# Redesigning a minibinder against a 4-vinyl reductase domain protein

The target is a 4-vinyl reductase (4VR) domain-containing protein from Geobacteraceae. Its site is mostly helical and largely hydrophobic, with some charged residues.

Target sequence: MSTSDDLYLIDLKPEDYRMAFTEVAFLMDSFAAAIDNIMGSVTAPVGRIAGRDTAKKLPVHLSDPTLEVVAQLLRERMCAGFDFTLEQGKLSFSTCIVREVCALRGIETGGALCRLFHAYLDGMMDGLLYRPVKSAIIATGAICHVELEIR

The binder has 74 residues and meets this site with four strands and a helix.

Starting binder: NSERVLKIVSAKKKINGKEVTLEAKLSEVNGKIRLELSIFDKDGNLLFSISREFPPHLLKIIRELHDEVAKFIQ

Folding the sequences together gives this model.
């Protein structure tokens, strides 16, 4: 008999989570854009700090990491949005939940939300490589291309 | 007309000589869940606000997402 537990476990559908995430991402896009308008282009530093903090909380220790090791770790340990390929210092996002959100809400790809997400990714890589990482979105569309600079 | 505040996260940011307070407020309003993001100047004047309301059965999801938003505020 599982009736009482089933009632409490009549849980959220995948579509509920996607809808909620999409609406909150829309709020974040608007919020990030407003911050940039009011204070100048400051959302990138905020995203980077958040990414570094996330990297510190991962239960991993890397000795002399390479970009390839870090990229694979991120793909294995993180959820949607880290589904990219890496080749010769470039990331290719053939699937990207942020791009899907942009399409669903009519938000420009490569705008405030995308810049915040990529700053977050830069911060995570920075924290795992122990070296500064800076990325630039060089193409958007069905596949987004991002070039990495590691110092 | 009833509002019950569930959680507020706020932080002051000072960048390029400008100071603002960023706020993420999670509340119950008339039986729905409300997530509101706001920016205030140094004197407490509202500069920007945006919000969305959600059905109450989404509370767990919205609470988790509010926690993720708070990372960017703090």
């Amino acid at each position: 008999m599982s009736t009482s537990d089933d009632l409490y476990l009549i849980d959220l559908k995948p579509e509920d989570y996607r809808m909620a995430f999409t609406e909150v991402a829309f709020l974040m896009d608007s919020f990030a854009a407003a911050i940039d308008n009011i204070m100048g282009s400051v959302t990138a530093p905020v995203g980077r700090i958040a990414g570094r903090d996330t990297a510190k909380k991962l239960p991993v220790h890397l000795s002399d990491p390479t970009l390839e090791v870090v990229a694979q770790l991120l793909r294995e340990r993180m959820c949607a949005g880290f589904d990219f390929t890496l080749e010769q210092g470039k990331l290719s996002f053939s699937t990207c939940i942020v791009r899907e959100v942009c399409a669903l809400r009519g938000i420009e790809t490569g705008g405030a939300l995308c810049r915040l997400f990529h700053a977050y990714l830069d911060g995570m890589m920075d924290g795992l490589l122990y070296r500064p990482v800076k990325s630039a979105i060089i193409a958007t569309g069905a596949i987004c291309h991002v070039e990495l600079e590691i110092r | 007309n009833s509002e019950r505040v569930l959680k507020i996260v706020s932080a002051k940011k000072k960048i390029n000589g400008k100071e603002v307070t960023l706020e993420a407020k999670l509340s119950e309003v008339n039986g729905k869940i409300r997530l509101e993001l706001s920016i205030f100047d140094k004197d407490g004047n509202l500069l920007f606000s945006i919000s969305r309301e959600f059905p109450p059965h989404l509370l767990k999801i919205i609470r988790e997402l509010h926690d993720e938003v708070a990372k960017f505020i703090q």

All structures and changes in binding here come from computation, not experiment. Each step alters the working design, the best binder so far, and is compared with it.

## Step 1: phenylalanine 72 to isoleucine

Problem: What does a smaller, branched side chain do here in the binder's helix?

Solution: The change is predicted to be neutral and is not kept. The ring lies against target Met28, Val46, Gly47, Ala50, Leu116 and Tyr120, while isoleucine reaches only Met28. The lost contacts seem to contribute little.

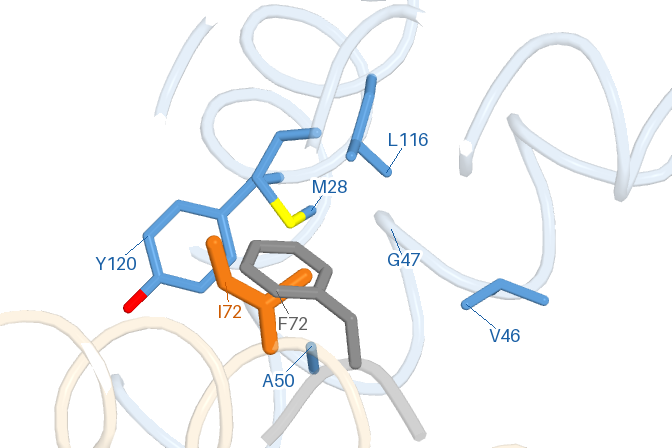
Phenylalanine 72 to isoleucine near target Met28, Leu116 and Tyr120, with the old side chain gray, the new one orange and target residues blue. Here and below, any dashes link polar atoms that lie close in one sampled model; the text goes by what most predictions agree on, which may be fewer bonds.

## Step 2: phenylalanine 72 to tyrosine

Problem: What if the same ring gains a hydroxyl?

Solution: Predicted affinity holds steady, so phenylalanine stays. Tyrosine retains target Met28, Leu116 and Tyr120 but loses the other partners. Both replacements preserve the Met28 contact, which may be enough.

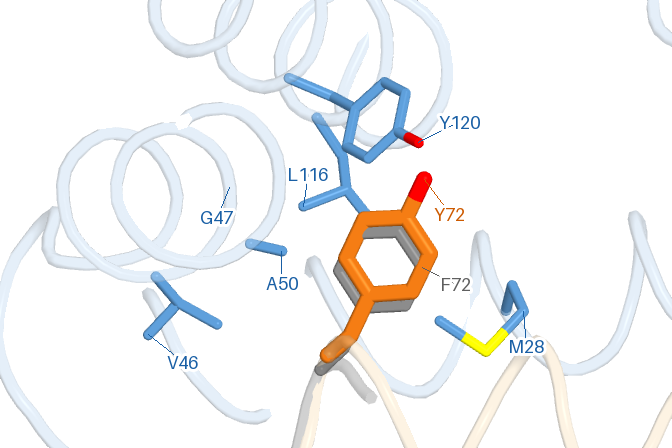
Phenylalanine 72 to tyrosine near target Met28, Leu116 and Tyr120.

## Step 3: valine 20 to alanine, histidine 57 to arginine

Problem: How does trimming strand 2 combine with adding a positive charge to the helix?

Solution: Predicted affinity rises, and both changes are kept. Alanine touches target Met39, as valine does. Histidine only grazes target Leu12 and Asp16, whereas the longer arginine forms a salt bridge with Asp16. That is a plausible source of the gain, though neither change is tested alone.

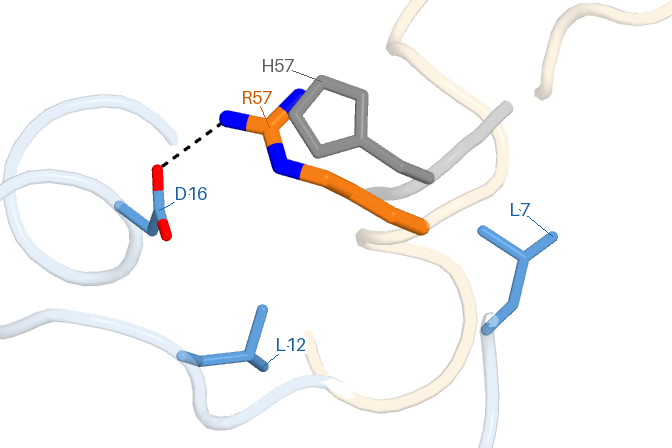
Histidine 57 to arginine near target Leu7, Leu12 and Asp16.

## Step 4: proline 56 to valine, lysine 71 to proline

Problem: What follows when the helix loses one proline and gains another?

Solution: The pair is predicted to stabilize the complex and joins the working design. Neither residue at binder position 56 makes a lasting target contact here. Proline 71 settles against target Ala50, which lysine only brushes. Proline also restricts the backbone, so helix shape could matter as well as packing.

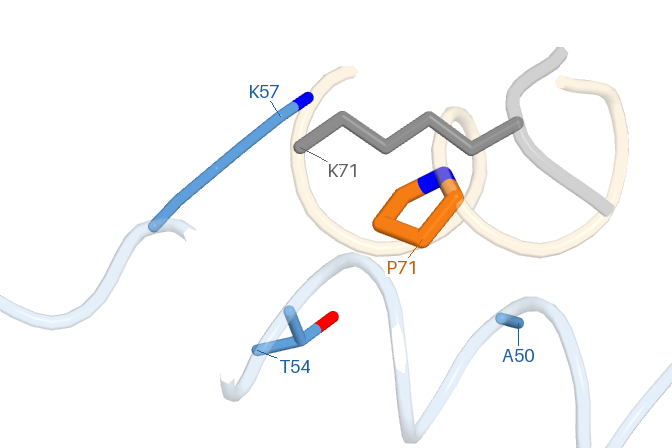
Lysine 71 to proline near target Ala50, Thr54 and Lys57.

## Step 5: leucine 22 to lysine, leucine 37 to alanine

Problem: How does the sheet respond to a charge on strand 2 and a shorter side chain on strand 3?

Solution: Predicted affinity falls sharply, and both are discarded. The two leucines contact target Phe31, and binder Leu37 also meets target Leu27 and Met28. The variant cannot be placed reliably. Burying a charge or leaving a cavity could each disrupt this nonpolar patch.

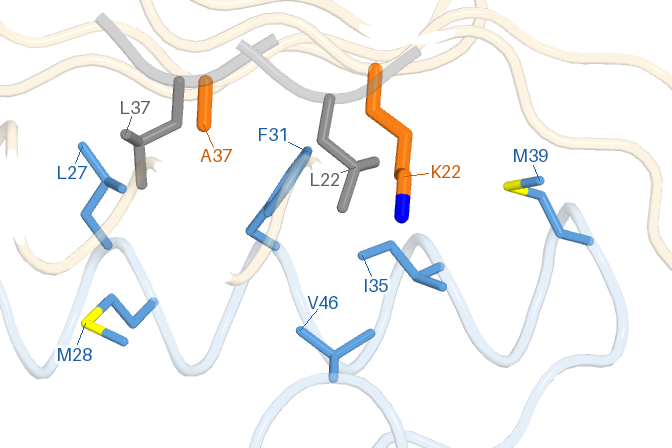
Leucine 22 to lysine and leucine 37 to alanine near target Leu27, Met28 and Phe31.

## Step 6: isoleucine 39 to alanine, phenylalanine 54 to tryptophan, glutamine 74 to tyrosine

Problem: What comes of shrinking a strand 3 residue while enlarging one on strand 4 and another at the tail?

Solution: The set is predicted to be strongly deleterious and is dropped, with no dependable model of the complex. Binder Ile39 ordinarily covers target Phe31, Ala34, Ile35 and Ile38, which alanine probably cannot do. Binder Phe54 rests on target Glu23, while Gln74 has no steady partner. The blame cannot be apportioned.

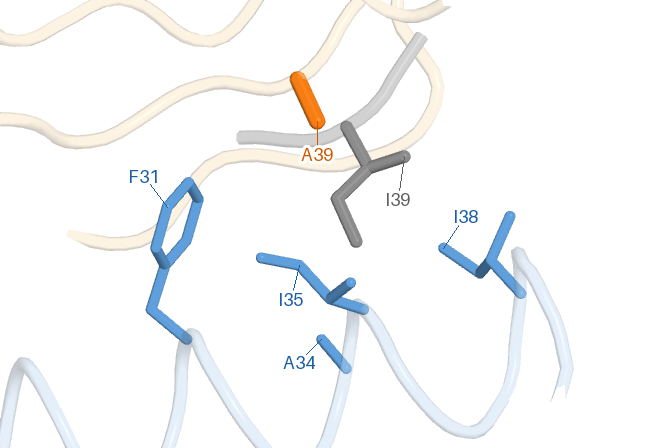
Isoleucine 39 to alanine near target Phe31, Ala34, Ile35 and Ile38.

## Step 7: phenylalanine 54 to isoleucine

Problem: What happens when this strand 4 ring becomes an aliphatic side chain?

Solution: The variant is far inferior by the score, so phenylalanine remains. Isoleucine still meets target Glu23, and binder Ile61 and Ile62 even gain contact with target Ala20. The contacts do not explain the loss.

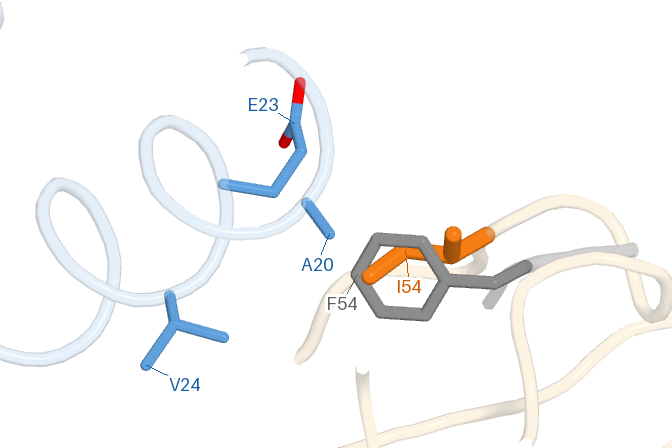
Phenylalanine 54 to isoleucine near target Ala20, Glu23 and Val24.

## Step 8: leucine 22 to phenylalanine

Problem: What does an aromatic ring do on strand 2?

Solution: The change is predicted to be beneficial and is carried forward. In the working design, leucine contacts only target Phe31. Phenylalanine adds target Ile35, Met39 and Val46, suggesting that it fills hydrophobic space that leucine leaves open.

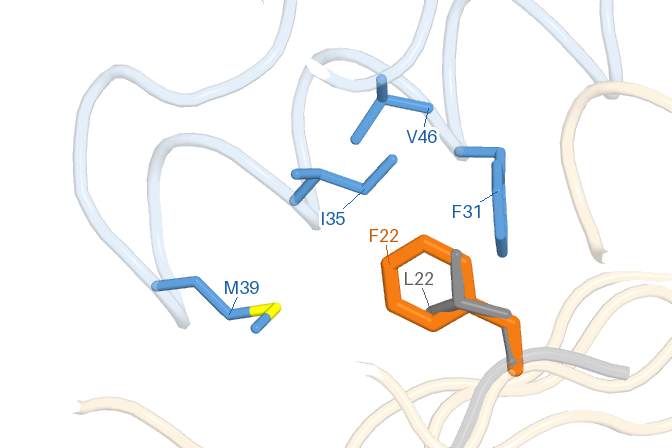
Leucine 22 to phenylalanine near target Phe31, Ile35, Met39 and Val46.

## Step 9: arginine 52 to glutamine

Problem: What is the effect of removing this charge from strand 4?

Solution: Predicted affinity is essentially unchanged, and arginine stays. It forms a salt bridge with target Glu23 and touches Phe26 and Leu27, but lies near the like charge of target Arg105. Glutamine keeps Leu27 and hydrogen-bonds to Glu23. Lost attraction and relieved repulsion may cancel.

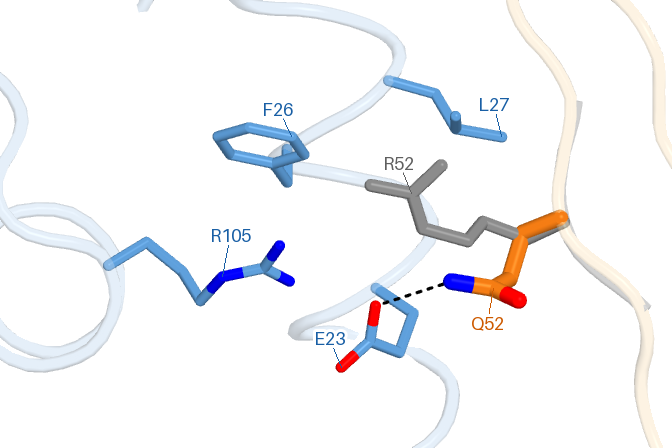
Arginine 52 to glutamine near target Glu23, Phe26, Leu27 and Arg105.

## Step 10: isoleucine 62 to methionine, leucine 65 to tyrosine

Problem: How do two longer side chains fare on the helix?

Solution: They are predicted to destabilize the complex greatly and are not kept. Binder Ile62 only skims target Ala20, but Leu65 nestles among target Tyr17, Ala20, Phe21 and Val24. Tyrosine may be hard to accommodate there, although the variant's placement is too uncertain to tell.

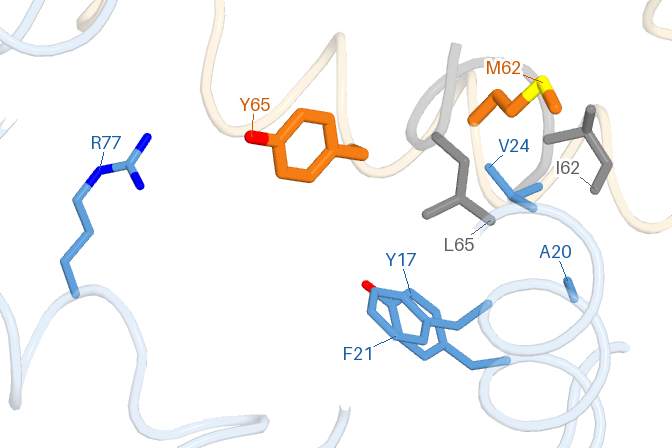
Isoleucine 62 to methionine and leucine 65 to tyrosine, overlaid on the earlier pose near target Tyr17, Ala20, Phe21 and Val24.

## Step 11: arginine 52 to glutamine, leucine 65 to tyrosine

Problem: What if that helix tyrosine is paired with glutamine on strand 4?

Solution: Predicted affinity falls steeply, and the pair is dropped. No reliable arrangement emerges. Since glutamine 52 alone is neutral, suspicion rests on replacing the leucine beside target Phe21 and Val24.

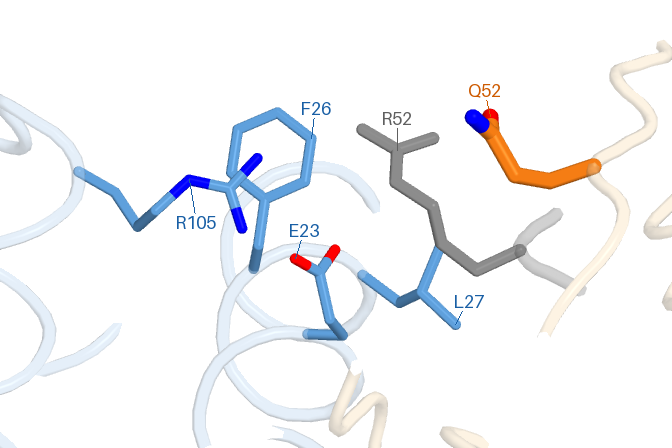
Arginine 52 to glutamine, overlaid on the earlier pose near target Glu23, Leu27 and Arg105.

## Step 12: alanine 20 to valine, isoleucine 62 to methionine, leucine 65 to tyrosine

Problem: How do the changes of step 10 behave with valine restored on strand 2?

Solution: The trio is predicted to be neutral and is not adopted. Valine keeps the contact with target Met39, and methionine grazes target Ala20 and Val24. Tyrosine hydrogen-bonds to the backbone of target Tyr17 while retaining leucine's other partners. It can therefore fit, but the contacts do not show why a distant valine makes the difference.

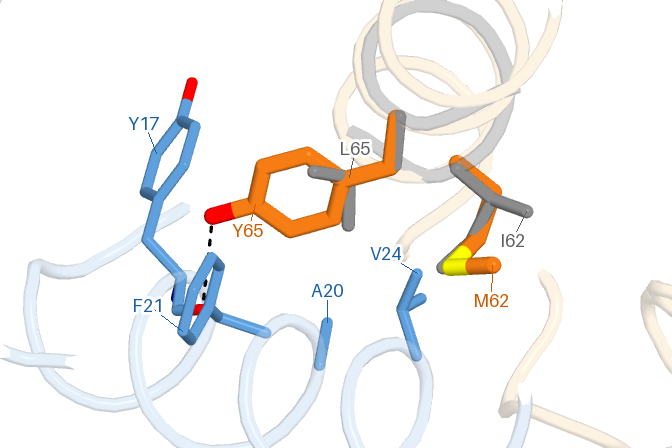
Isoleucine 62 to methionine and leucine 65 to tyrosine near target Tyr17, Ala20, Phe21 and Val24.

## Step 13: serine 51 to glutamine

Problem: What does a longer polar side chain do on strand 4?

Solution: Predicted affinity hardly moves, and serine stays. Both residues merely brush target Leu27, so this position appears peripheral.

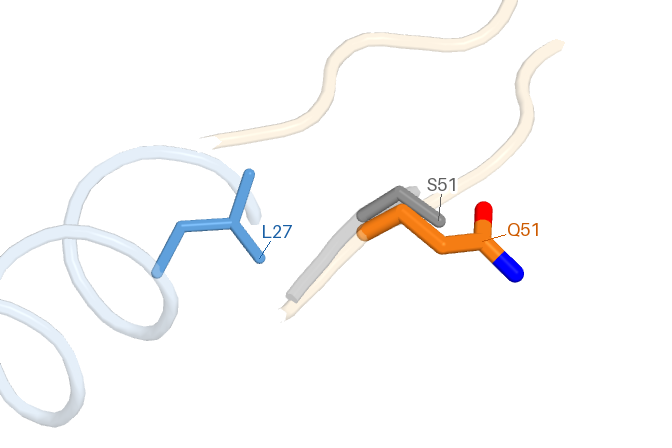
Serine 51 to glutamine near target Leu27.

## Step 14: isoleucine 15 to phenylalanine, isoleucine 62 to leucine, leucine 65 to tyrosine

Problem: How does a ring on strand 1 combine with these helix changes?

Solution: The set is predicted to be highly deleterious and is discarded. Beforehand, binder Ile15 touches target Val42, and Ile62 grazes target Ala20; afterward, the pose is uncertain. Tyrosine 65 is again a suspect, though step 12 shows that its effect depends on context.

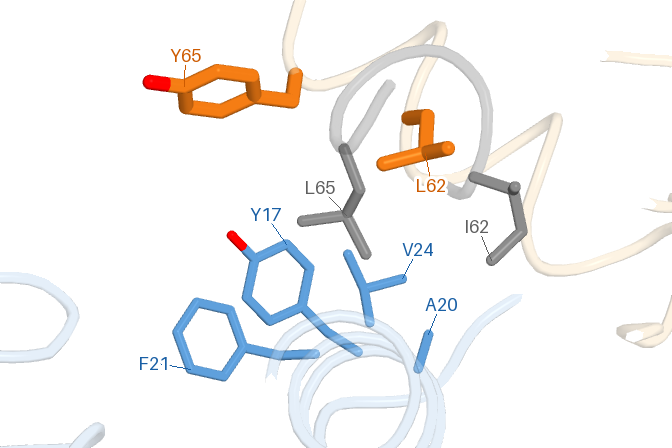
Isoleucine 62 to leucine and leucine 65 to tyrosine, overlaid on the earlier pose near target Tyr17, Ala20, Phe21 and Val24.

## Step 15: phenylalanine 22 to valine, phenylalanine 54 to valine, proline 71 to tryptophan

Problem: What if the sheet gives up two rings and the helix gains a large one?

Solution: The variant is far inferior by the score and is set aside, without a trustworthy pose. The original residues contact the target's Phe31 patch, Glu23 and Ala50, respectively. Steps 7 and 8 suggest that losing either ring could be costly, and the tryptophan's effect is unknown.

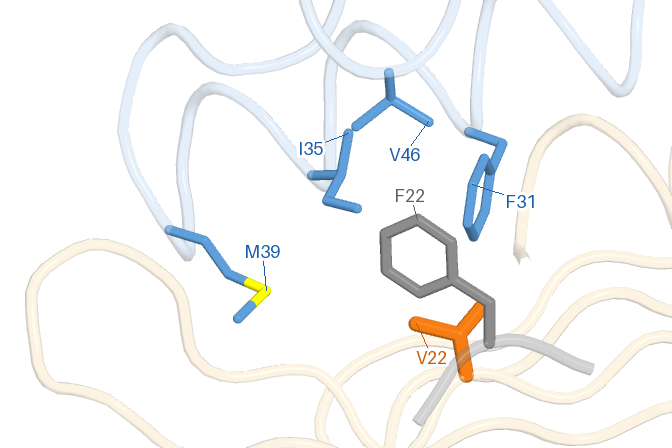
Phenylalanine 22 to valine near target Phe31, Ile35, Met39 and Val46.

## Step 16: isoleucine 50 to glutamate, leucine 58 to tyrosine

Problem: What results from an acid on strand 4 and a tyrosine early in the helix?

Solution: The pair is predicted to be neutral and is not kept. Leucine touches only target Asp16, whereas tyrosine hydrogen-bonds to it and also reaches target Leu12 and Ala20. Glutamate loosens isoleucine's packing with target Leu27 and Ser30. A gain and a loss may offset each other.

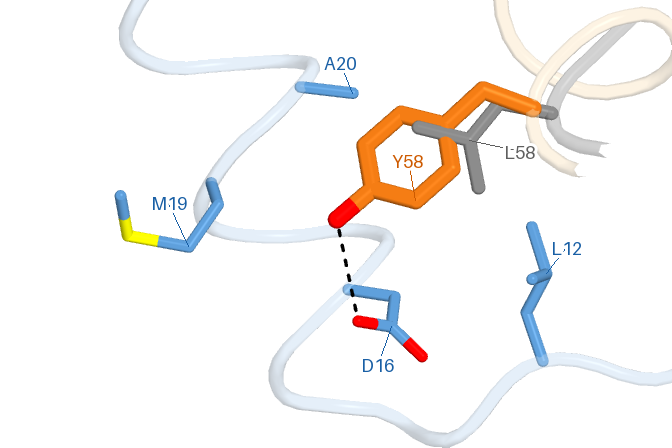
Leucine 58 to tyrosine near target Leu12, Asp16, Met19 and Ala20.

## Step 17: phenylalanine 54 to serine, phenylalanine 72 to methionine

Problem: How does the binder fare without these rings on strand 4 and the helix?

Solution: Predicted affinity falls a long way, the pose becomes unreliable, and both rings stay. Binder position 72, beside target Met28, tolerates other replacements. Losing the ring against target Glu23 is thus the likelier cause, in line with step 7.

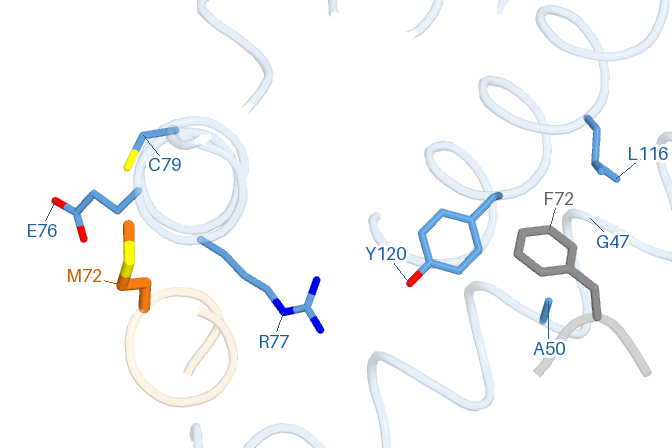
Phenylalanine 72 to methionine, overlaid on the earlier pose near target Ala50, Leu116 and Tyr120.

## Step 18: isoleucine 15 to phenylalanine, arginine 52 to glutamine, leucine 58 to tyrosine

Problem: What happens when these changes to strand 1, strand 4 and the helix meet?

Solution: Together they are predicted to stabilize the complex, and all are kept. Phenylalanine extends isoleucine's contact with target Val42 to Met39, Pro45 and Val46. Tyrosine adds target Leu12, Met19 and Ala20, plus a hydrogen bond to Asp16. Glutamine trades the salt bridge with target Glu23 for a hydrogen bond. Broader aromatic packing may explain the gain, but neither ring is tested alone.

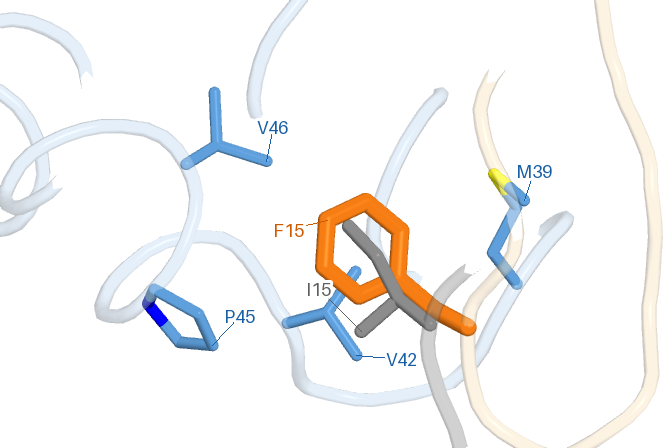
Isoleucine 15 to phenylalanine near target Met39, Val42, Pro45 and Val46.

## Step 19: alanine 20 to glutamate, phenylalanine 48 to valine, isoleucine 62 to valine

Problem: What does an acid on strand 2 do alongside smaller residues on strand 4 and the helix?

Solution: Predicted affinity stays level, and the working design stands. Glutamate keeps target Met39 and adds Ile38. Valine 48 retains target Ala34 and gains Ile38 but loses Ser30 and Phe31, which binder Ile50 picks up, perhaps compensating. Valine 62 gives up only a glancing contact with target Ala20.

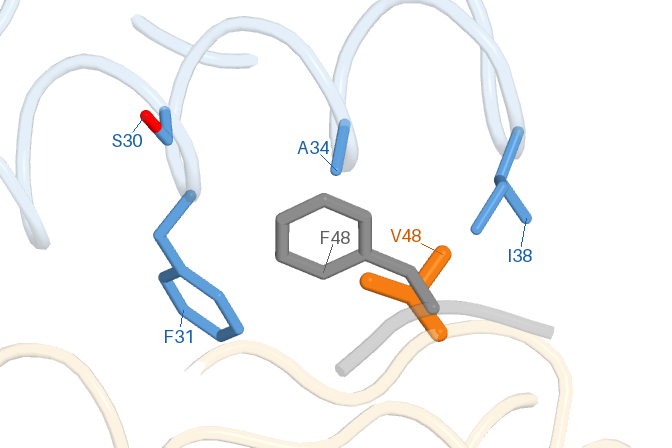
Phenylalanine 48 to valine near target Ser30, Phe31, Ala34 and Ile38.

## What this target wants from a binder

The best design comes from step 18 and carries the changes of steps 3, 4, 8 and 18. It is far superior to the start by the score, with a confidently modelled interface.

Final binder: NSERVLKIVSAKKKFNGKEATFEAKLSEVNGKIRLELSIFDKDGNLLFSISQEFPVRYLKIIRELHDEVAPFIQ

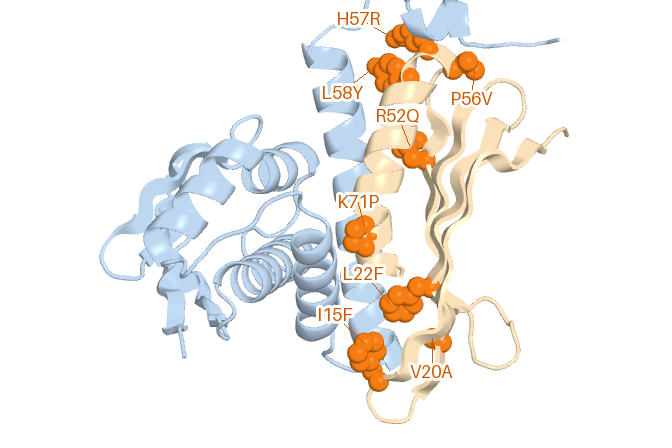
The final complex, with the target pale blue, the binder pale orange and side chains that differ from the start as orange spheres.

The predictions favor broad hydrophobic cover of the target's Leu27 to Val46 stretch, supplied by binder Phe15, Phe22, Leu37 and Ile39. Of these, Phe22 has the clearest individual support. They also favor keeping binder Phe54 against target Glu23, and the compact Leu65 beside target Phe21 and Val24.

At the acidic spots, the favored design uses hydrogen-bond donors: binder Arg57 and Tyr58 for target Asp16, and Gln52 for target Glu23, where arginine does about as well. Binder Pro71 against target Ala50 arrives with Val56, so they share the credit. Binder positions 51 and 72 tolerate the single replacements tried.

The predictions argue against replacing binder Phe54, and against combinations that shrink or charge the side chains at binder positions 22, 37 and 39. Tyrosine at binder position 65 is a risk, appearing only in variants predicted to be neutral or much weaker.